Scientist: A loop cysteine in the target, Si:dkey-31c13.1 from Cyprinoidei, lies against both a leucine and a tryptophan of the starting minibinder.

The target sequence, possibly one domain, is: MAAGYIQRFPSKRCFERNFKSYVHDTMTKFVVWTKDRSFGVEDPKLGSKCIVWELQYVPFDGIPFMLVGRMVYSCHRGADKHKHQKQKRQEQLLDDSSDHSNKEKRRRLRVSKKLDCPARIYVVHLIRFPDYKIPENIPKQRKASACQLRRAIASNPSAVKFDEQYVAYFPGVDEHKKHTVVGEATEIQETVDTTVQKPIETLVDDGNTPTQDDDTNRIKQKQQKCESLLREISELTSDLHDELFLDSLTVRLKDLLEDVRCHTSHDATLPVPYTPPCKKRKCLEPLNAIPENHPSTAVEDLAVMEKQ

The 71-residue binder starts as: SDEIIIELLEEARDKGISDASQFLEFQFDYIFDDGDEISEEALQALWEIMDEYDNFEDAIAAALEYFRERR

Predicted starting complex, target first:
Amino acid sequence: MAAGYIQRFPSKRCFERNFKSYVHDTMTKFVVWTKDRSFGVEDPKLGSKCIVWELQYVPFDGIPFMLVGRMVYSCHRGADKHKHQKQKRQEQLLDDSSDHSNKEKRRRLRVSKKLDCPARIYVVHLIRFPDYKIPENIPKQRKASACQLRRAIASNPSAVKFDEQYVAYFPGVDEHKKHTVVGEATEIQETVDTTVQKPIETLVDDGNTPTQDDDTNRIKQKQQKCESLLREISELTSDLHDELFLDSLTVRLKDLLEDVRCHTSHDATLPVPYTPPCKKRKCLEPLNAIPENHPSTAVEDLAVMEKQ
Amino acid sequence: SDEIIIELLEEARDKGISDASQFLEFQFDYIFDDGDEISEEALQALWEIMDEYDNFEDAIAAALEYFRERR
């Protein structure tokens, strides 16, 4: 895609699949630049998180959310991360020679994200609270909704419903300055944790040979095999008494369920072109910035991208 | 511990951070020394204060006053 775009994912695994496809389709290489420790955790603590209504790549849609964590990938032709860290250490050493207080050695790191190739993938891990949606982005409505959400969390945090979402910005090809996009495969460190299962292609013994529309019959046969395996697992599980194995099995079943959800819902989260707003004005002009077709039929009402 | 939050708030104010979204982006880039973390209780107090104000500058001032007084 020539322009940068935003895409939303229901899970980390869905994002990771799309990331691999993006890298493959654009013939680019990306490495992890930064990752919050909290990125991707399943049970985030709600009481210690800020309630916000928008972020740089997450436009206002009325639903409040909390940032669980952020991850940034940098183009492999970007700045050397170690060179940056070396420059930071050298700056600290110079400050130490002129400063006798150890308390003033706390690090601040905002300028150090500069890169030679500026192309980056930004990903935010969000939890969203649809029950607290507001109709307009005005301070009084935000404050009232945030206060209600805070009270609910303080009263009974386990009763507060939320939806997980990963929102990613994918750069356009023209953002790769100082080099052409190269076709060599990226050695992405396994920051995208996919359990690539070896394919098990067991053929169900069926005496009938399909004569027409072999693709449809093949798919149905594969669906039936999957259903048979799931039934057998369910039946055997009732006989399992090993708690450690059951815990492990639960984790694997959750991963499998998430994979299936990704394949059934991936296309519902369509890419949305993104043009960064002018930073000098913090003004929401949604109708001017986006070719607005509010896709009520597509019904991810949270996918309207309009601002910073 | 409260010194860390105070420093974060002072630097956000000095850098011209103007709303909670920019503050989160700023906080993401803020690196603490090894072992330095803002406690869960302190963060909860911070966000409760922030939620009470419409104006971010007033919210920062209130939060600074609160944490400076409790040390």
């Amino acid at each position: 895609m020539a322009a940068g775009y935003i895409q939303r994912f229901p899970s980390k695994r869905c994002f990771e699949r799309n990331f691999k496809s993006y890298v493959h389709d654009t013939m680019t290489k990306f490495v992890v630049w930064t990752k919050d420790r909290s990125f991707g955790v399943e049970d985030p603590k709600l009481g210690s998180k800020c309630i916000v209504w928008e972020l740089q790549y997450v436009p206002f849609d009325g639903i409040p959310f909390m940032l669980v964590g952020r991850m940034v990938y940098s183009c492999h032709r970007g700045a050397d991360k170690h060179k940056h860290q070396k420059q930071k250490r050298q700056e600290q050493l110079l400050d130490d020679s002129s400063d006798h207080s150890n308390k003033e050695k706390r690090r601040r790191l905002r300028v150090s994200k500069k890169l030679d190739c500026p192309a980056r993938i930004y990903v935010v891990h969000l939890i969203r609270f649809p029950d607290y949606k507001i109709p307009e982005n005005i301070p009084k409505q935000r404050k009232a909704s945030a206060c209600q959400l805070r009270r609910a969390i303080a009263s009974n945090p386990s009763a507060v419903k939320f939806d997980e979402q990963y929102v990613a910005y994918f750069p356009g090809v023209d953002e790769h300055k100082k080099h052409t996009v190269v076709g060599e495969a990226t050695e992405i460190q396994e920051t995208v944790d996919t359990t690539v299962q070896k394919p098990i292609e067991t053929l169900v013994d069926d005496g009938n040979t399909p004569t027409q529309d072999d693709d449809t019959n093949r798919i149905k046969q594969k669906q039936q095999k999957c259903e048979s395996l799931l039934r057998e697992i369910s039946e055997l599980t009732s006989d399992l008494h090993d708690e450690l194995f059951l815990d492990s099995l639960t984790v694997r079943l959750k991963d499998l369920l998430e994979d299936v959800r990704c394949h059934t819902s991936h296309d519902a989260t369509l890419p949305v072109p993104y043009t960064p707003p002018c930073k000098k004005r913090k003004c929401l002009e949604p109708l001017n910035a986006i070719p607005e077709n509010h896709p009520s039929t597509a019904v991810e009402d949270l996918a309207v991208m309009e601002k910073q | 511990s409260d010194e860390i939050i105070i420093e974060l708030l002072e630097e956000a104010r000095d850098k011209g951070i103007s709303d909670a979204s920019q503050f989160l982006e700023f906080q993401f880039d803020y690196i603490f020394d090894d072992g330095d973390e803002i406690s869960e209780e302190a963060l909860q107090a911070l966000w409760e204060i922030m939620d009470e104000y419409d104006n971010f500058e007033d919210a920062i001032a209130a939060a600074l006053e609160y944490f400076r007084e409790r040390r």

Colleague: That is target Cys50, meeting binder Leu24 from helix 2 and Trp47 from helix 3. All the structures and binding effects we discuss are computed, not measured. Each trial is compared with the template, the best design so far.

Scientist: Give me a call on Tyr30Phe with Asp36Tyr: keep, cut, or indifferent?

Colleague: Cut; predicted binding worsens. Binder Tyr30, in helix 2, only grazes target Arg108, and the binder's loop residue Asp36 has no stable partner. The variant cannot be placed reliably, so contacts don't explain the loss.

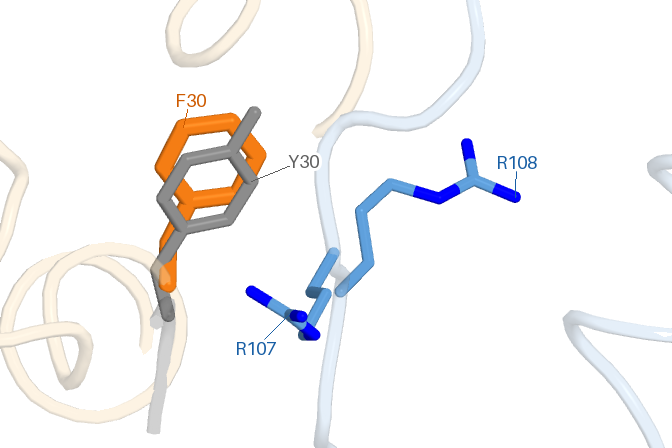
Tyr30Phe overlaid on the template's pose, with the old side chain gray, the new one orange, and target Arg107 and Arg108 blue. Throughout, dashed lines are the polar contacts of just the one model drawn; the discussion ignores those that don't recur across predictions.

Scientist: Would I regret ordering Lys15Arg with Asp54Glu?

Colleague: No, predicted binding improves, and this becomes the template. In a binder loop, Asp54 only brushes target Pro139 and Lys143, whereas Glu54 rests against both and Lys140. The longer acid may reach this basic patch better, though binder Arg15 in helix 1 also arrives, grazing target Leu287. The pose shifts, costing binder Asp29 its salt bridge to target Arg70.

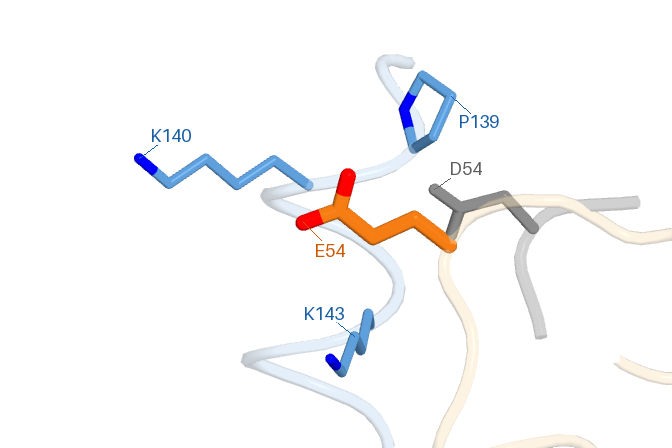
Asp54Glu beside target Pro139, Lys140 and Lys143.

Scientist: In the model, do Ser21Pro and Phe28Met tighten or loosen the complex?

Colleague: They loosen it greatly, leaving no dependable pose. In the template's helix 2, Ser21 hydrogen-bonds to the backbone of the target's own Glu54, and Phe28 lies against target Arg70. Proline removes the hydroxyl and methionine the flat ring; either could matter.

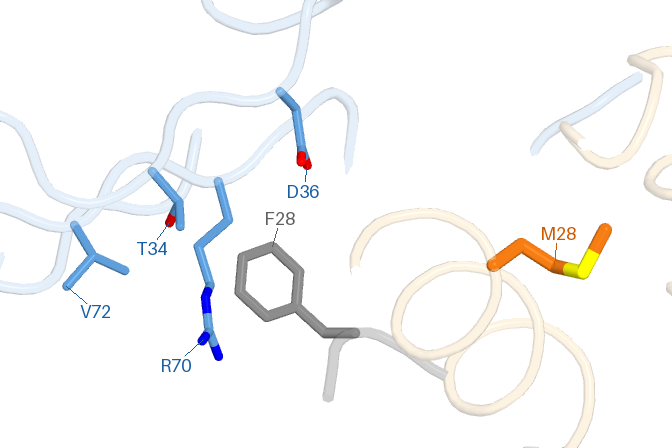
Phe28Met overlaid on the template's pose, near target Thr34, Asp36, Arg70 and Val72.

Scientist: Rate Ser18Asp with Glu25Asp: helps, hurts, or neutral?

Colleague: Hurts, by prediction. Binder loop position 18 has no steady contact either way. In helix 2, Asp25 keeps the hydrogen bond to target Gln56's backbone but loses target Leu55, perhaps because it is shorter. New contacts with target Leu287 apparently don't compensate.

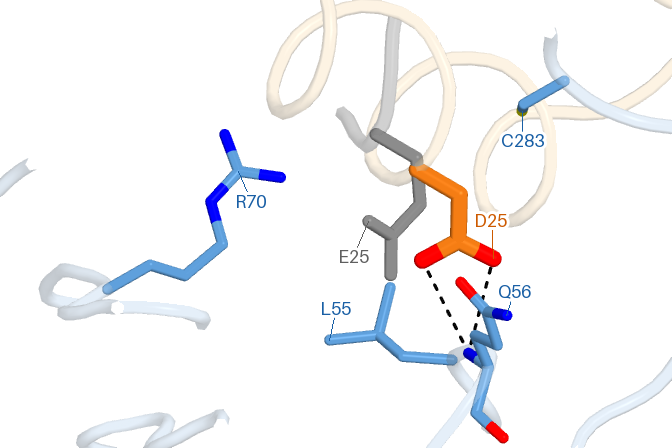
Glu25Asp beside target Leu55, Gln56 and Arg70.

Scientist: What's your call on Ser21Asn with Glu54Leu?

Colleague: Cut; predicted binding worsens sharply. Binder Asn21 loses serine's hydrogen bond to the target backbone. Binder Leu54 keeps target Lys143 but gives up Pro139 and Lys140, and has no charge to offer lysines. The blame could lie with either mutation.

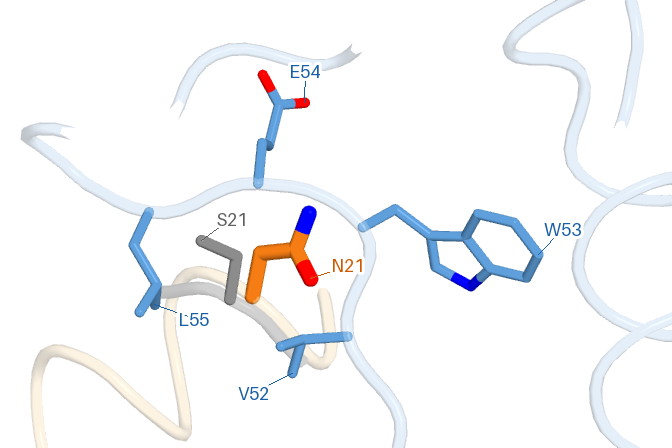
Ser21Asn beside target Val52, Trp53, Glu54 and Leu55.

Scientist: Is Arg15Leu with Gly16Trp something I'd regret ordering?

Colleague: Probably; predicted binding gets much worse, and placement becomes uncertain. Both template residues, where helix 1 ends, merely skim target Leu287, so contacts explain little. The loop may need glycine's flexibility.

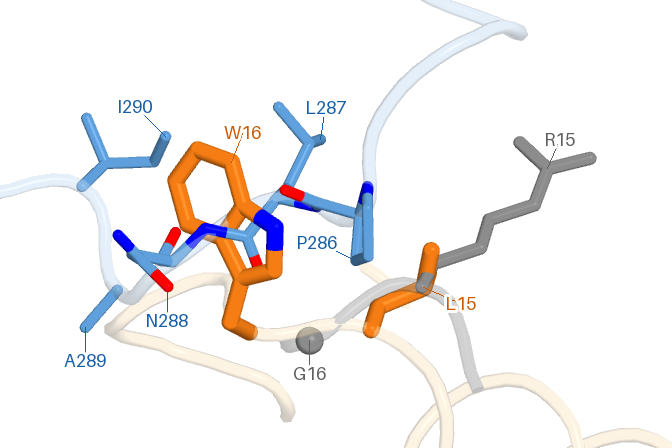
Arg15Leu and Gly16Trp overlaid on the template's pose, near target Pro286 through Ile290.

Scientist: Do Glu11Arg and Ala20Asp tighten or loosen the modelled complex?

Colleague: They tighten it, and both enter the template. In binder helix 2, Ala20 hardly reaches target Cys50, Ile51 and Val52, whereas Asp20 forms a salt bridge with target Lys143. That lysine also trades a hydrogen bond with binder Glu52's backbone for one with Met50's. The new charge pair is a plausible cause, although Arg11 in helix 1, without steady contact, could act indirectly.

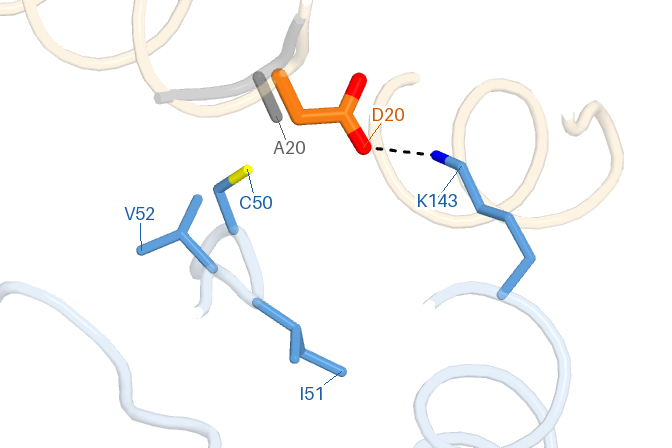
Ala20Asp beside target Cys50, Ile51, Val52 and Lys143.

Scientist: How do you rate Leu24Val with Gln44Glu?

Colleague: It hurts predicted binding. Binder Val24 still meets target Cys50 and Val52 but loses Leu67, suggesting it underfills this hydrophobic patch. Binder position 44, in helix 3, stays against target Gly47. The shifted pose also breaks binder Glu37's salt bridge to target Arg37.

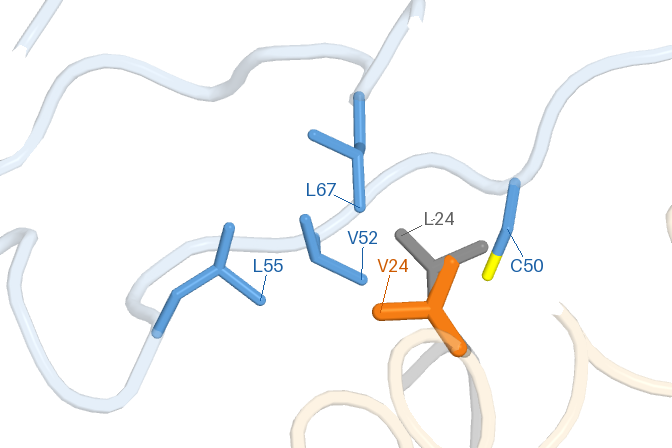
Leu24Val beside target Cys50, Val52, Leu55 and Leu67.

Scientist: Keep, cut, or indifferent on Gln44Tyr with Asp51Glu?

Colleague: Cut; predicted binding falls steeply, with no trustworthy pose. In the template's helix 3, Gln44 touches target Gly47, while Asp51 touches target Ala146 and pairs with Arg150. Tyrosine might crowd the target loop, or the longer acid might misalign the salt bridge.

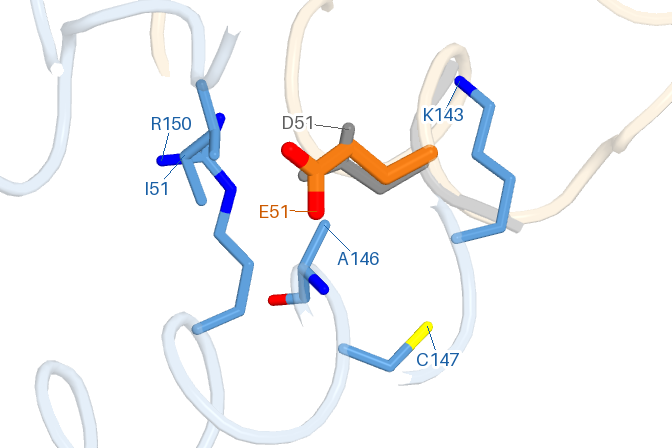
Asp51Glu overlaid on the template's pose, near target Lys143, Ala146 and Arg150.

Scientist: Would I regret Asp34Asn with Glu40Asp?

Colleague: No, modelled binding improves, and both carry forward. In binder helix 3, Glu40 simply rests on target Ser48; Asp40 adds a hydrogen bond to it and a salt bridge to target Lys45. The shorter acid seems to fit this loop better. Binder Asn34 has no steady contact, but its effect isn't separated. As the pose shifts, binder Phe28 gains target Val68 and binder Phe32 gains target Thr34.

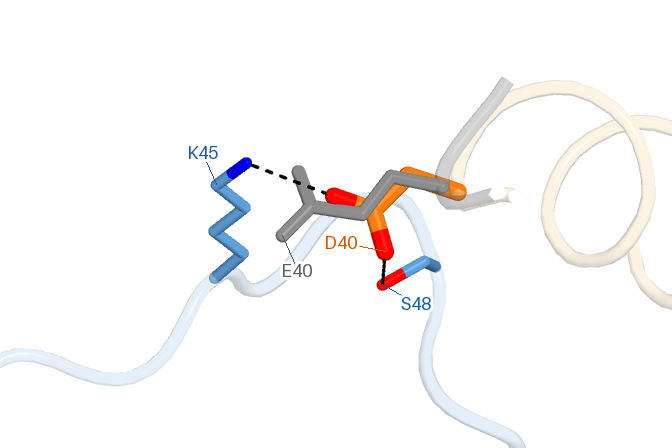
Glu40Asp beside target Lys45 and Ser48.

Scientist: Does Glu25Phe with Tyr53Gln tighten or loosen the computed complex?

Colleague: It loosens it severely, and no convincing arrangement emerges. Binder Glu25 lies against target Leu55 and hydrogen-bonds to Gln56's backbone, which a phenylalanine side chain cannot do. Binder loop residue Tyr53 scarcely meets target Lys143, though it might support the fold.

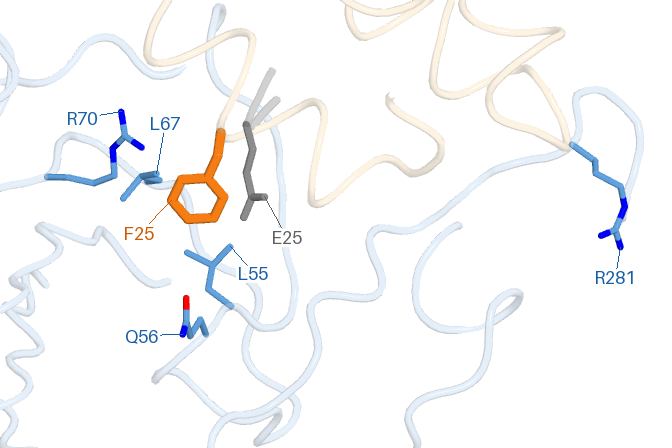
Glu25Phe beside target Leu55, Gln56, Leu67 and Arg70.

Scientist: Rate Gln44Asn with Glu48Gly.

Colleague: Hurts, in the prediction. Binder Asn44 swaps target Gly47 for Ser48, gaining a backbone hydrogen bond, while binder position 48 grazes target Arg150 either way. Binder Phe32 loses target Thr34. The contacts are inconclusive; glycine may destabilize helix 3.

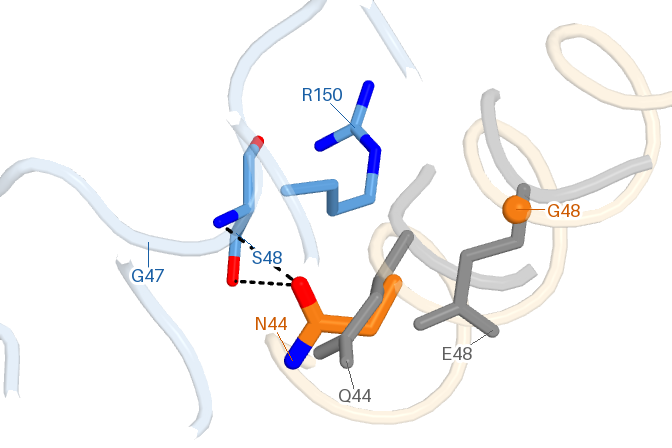
Gln44Asn and Glu48Gly beside target Gly47, Ser48 and Arg150.

Scientist: Give me a call on Asp20Ala with Asp51Ser.

Colleague: Cut; expected binding is far worse, and the pose is unresolved. These binder aspartates form salt bridges with target Lys143 and Arg150, respectively. Removing both charges probably leaves that basic helix poorly matched.

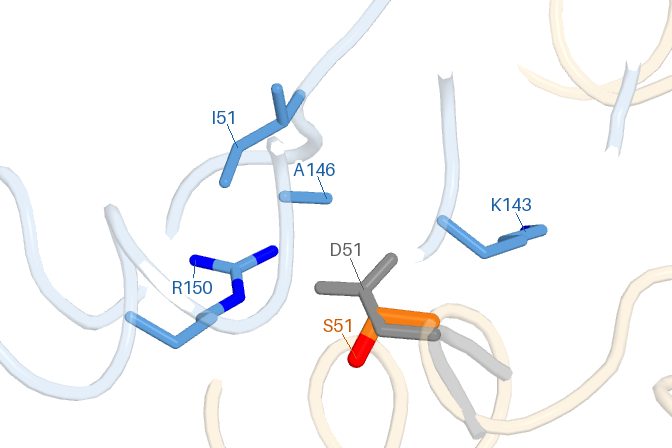
Asp51Ser overlaid on the template's pose, near target Lys143, Ala146 and Arg150.

Scientist: Would I regret ordering Asp40Glu with Glu54Asp?

Colleague: Probably; restoring these starting residues makes predicted binding much worse. Binder Glu40 keeps the bridge to target Lys45 but loses the Ser48 hydrogen bond. Binder Asp54 loses target Pro139 and Lys140 and barely reaches Lys143, whose bridge to binder Asp20 also breaks. Charge is unchanged, so side-chain length appears to matter.

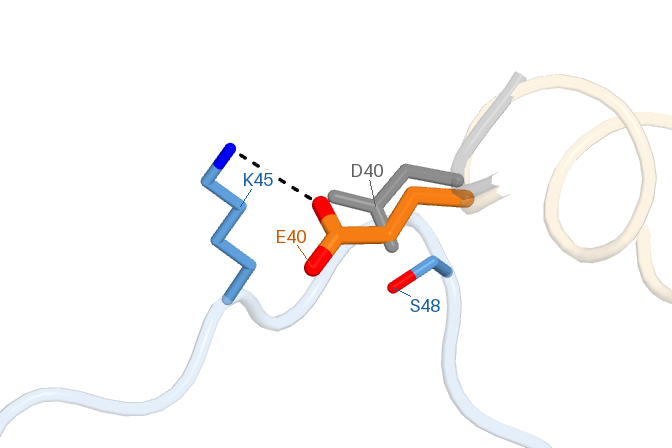
Asp40Glu beside target Lys45 and Ser48, with the template overlaid on the new pose.

Scientist: In the model, do Gly16Lys and Leu24Ser tighten or loosen things?

Colleague: They loosen the complex greatly, leaving its geometry uncertain. Binder Gly16 only brushes target Leu284, but binder Leu24 covers target Cys50, Val52 and Leu67. Small, polar serine probably suits that patch poorly, though losing the loop glycine could contribute.

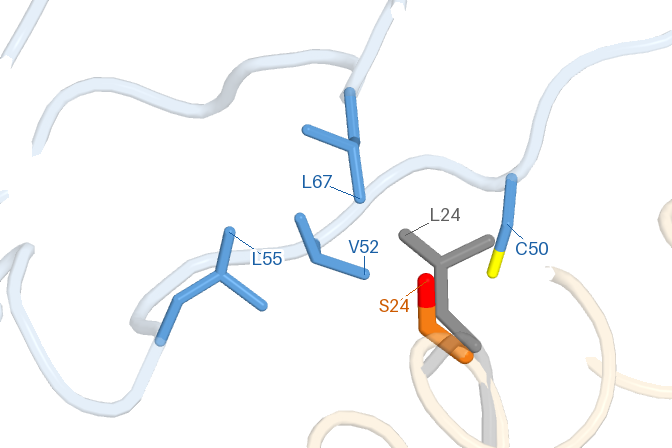
Leu24Ser beside target Cys50, Val52, Leu55 and Leu67.

Scientist: Leu43His with Asp51Ser: helps, hurts, or neutral?

Colleague: Hurts badly, by prediction, with no reliable placement. In helix 3, binder Leu43 leans on target Ser48, and binder Asp51 pairs with target Arg150. Every trial changing Asp51 fares much worse, which suggests its bridge matters, but none changes it alone.

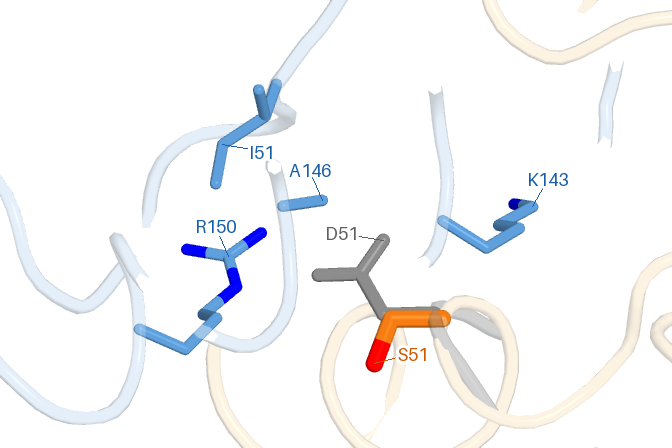
Asp51Ser overlaid on the template's pose, near target Ile51, Lys143, Ala146 and Arg150.

Scientist: Which design comes out best?

Colleague: The one carrying Glu11Arg, Lys15Arg, Ala20Asp, Asp34Asn, Glu40Asp and Asp54Glu. It is predicted to bind far better than the start, with a confidently modelled interface.

Its sequence is: SDEIIIELLERARDRGISDDSQFLEFQFDYIFDNGDEISDEALQALWEIMDEYENFEDAIAAALEYFRERR

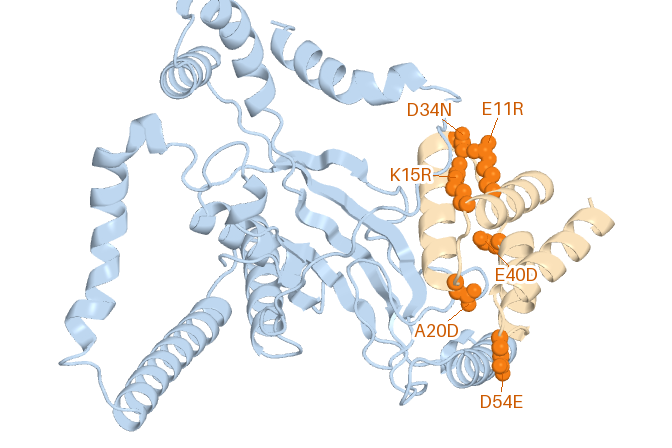
The final complex, with the target pale blue, the binder pale orange, and side chains that differ from the start as orange spheres.

Scientist: So what does this target want from a binder?

Colleague: The predictions favor a hydrophobic centre ringed by acids of suitable length. Binder Leu24 covers target Cys50, Val52 and Leu67, and binder Phe28 lies on target Leu67, Val68 and Arg70. Binder Trp47, never varied, meets target Lys49 and Cys50.

Around them, the favored binder acids are Asp20 and the longer Glu54 at target Lys143, Asp51 at target Arg150, and the short Asp40 at target Lys45 and Ser48. Binder Asp29 again pairs with target Arg70 in the final model, while binder Ser21 and Glu25 hydrogen-bond to the target backbone.

The predictions argue against shrinking the binder's Leu24, neutralizing or resizing the acids at 20, 25, 40, 51 and 54, and replacing Ser21 or Gly16. Because the mutations come in pairs, each single-position preference remains an inference.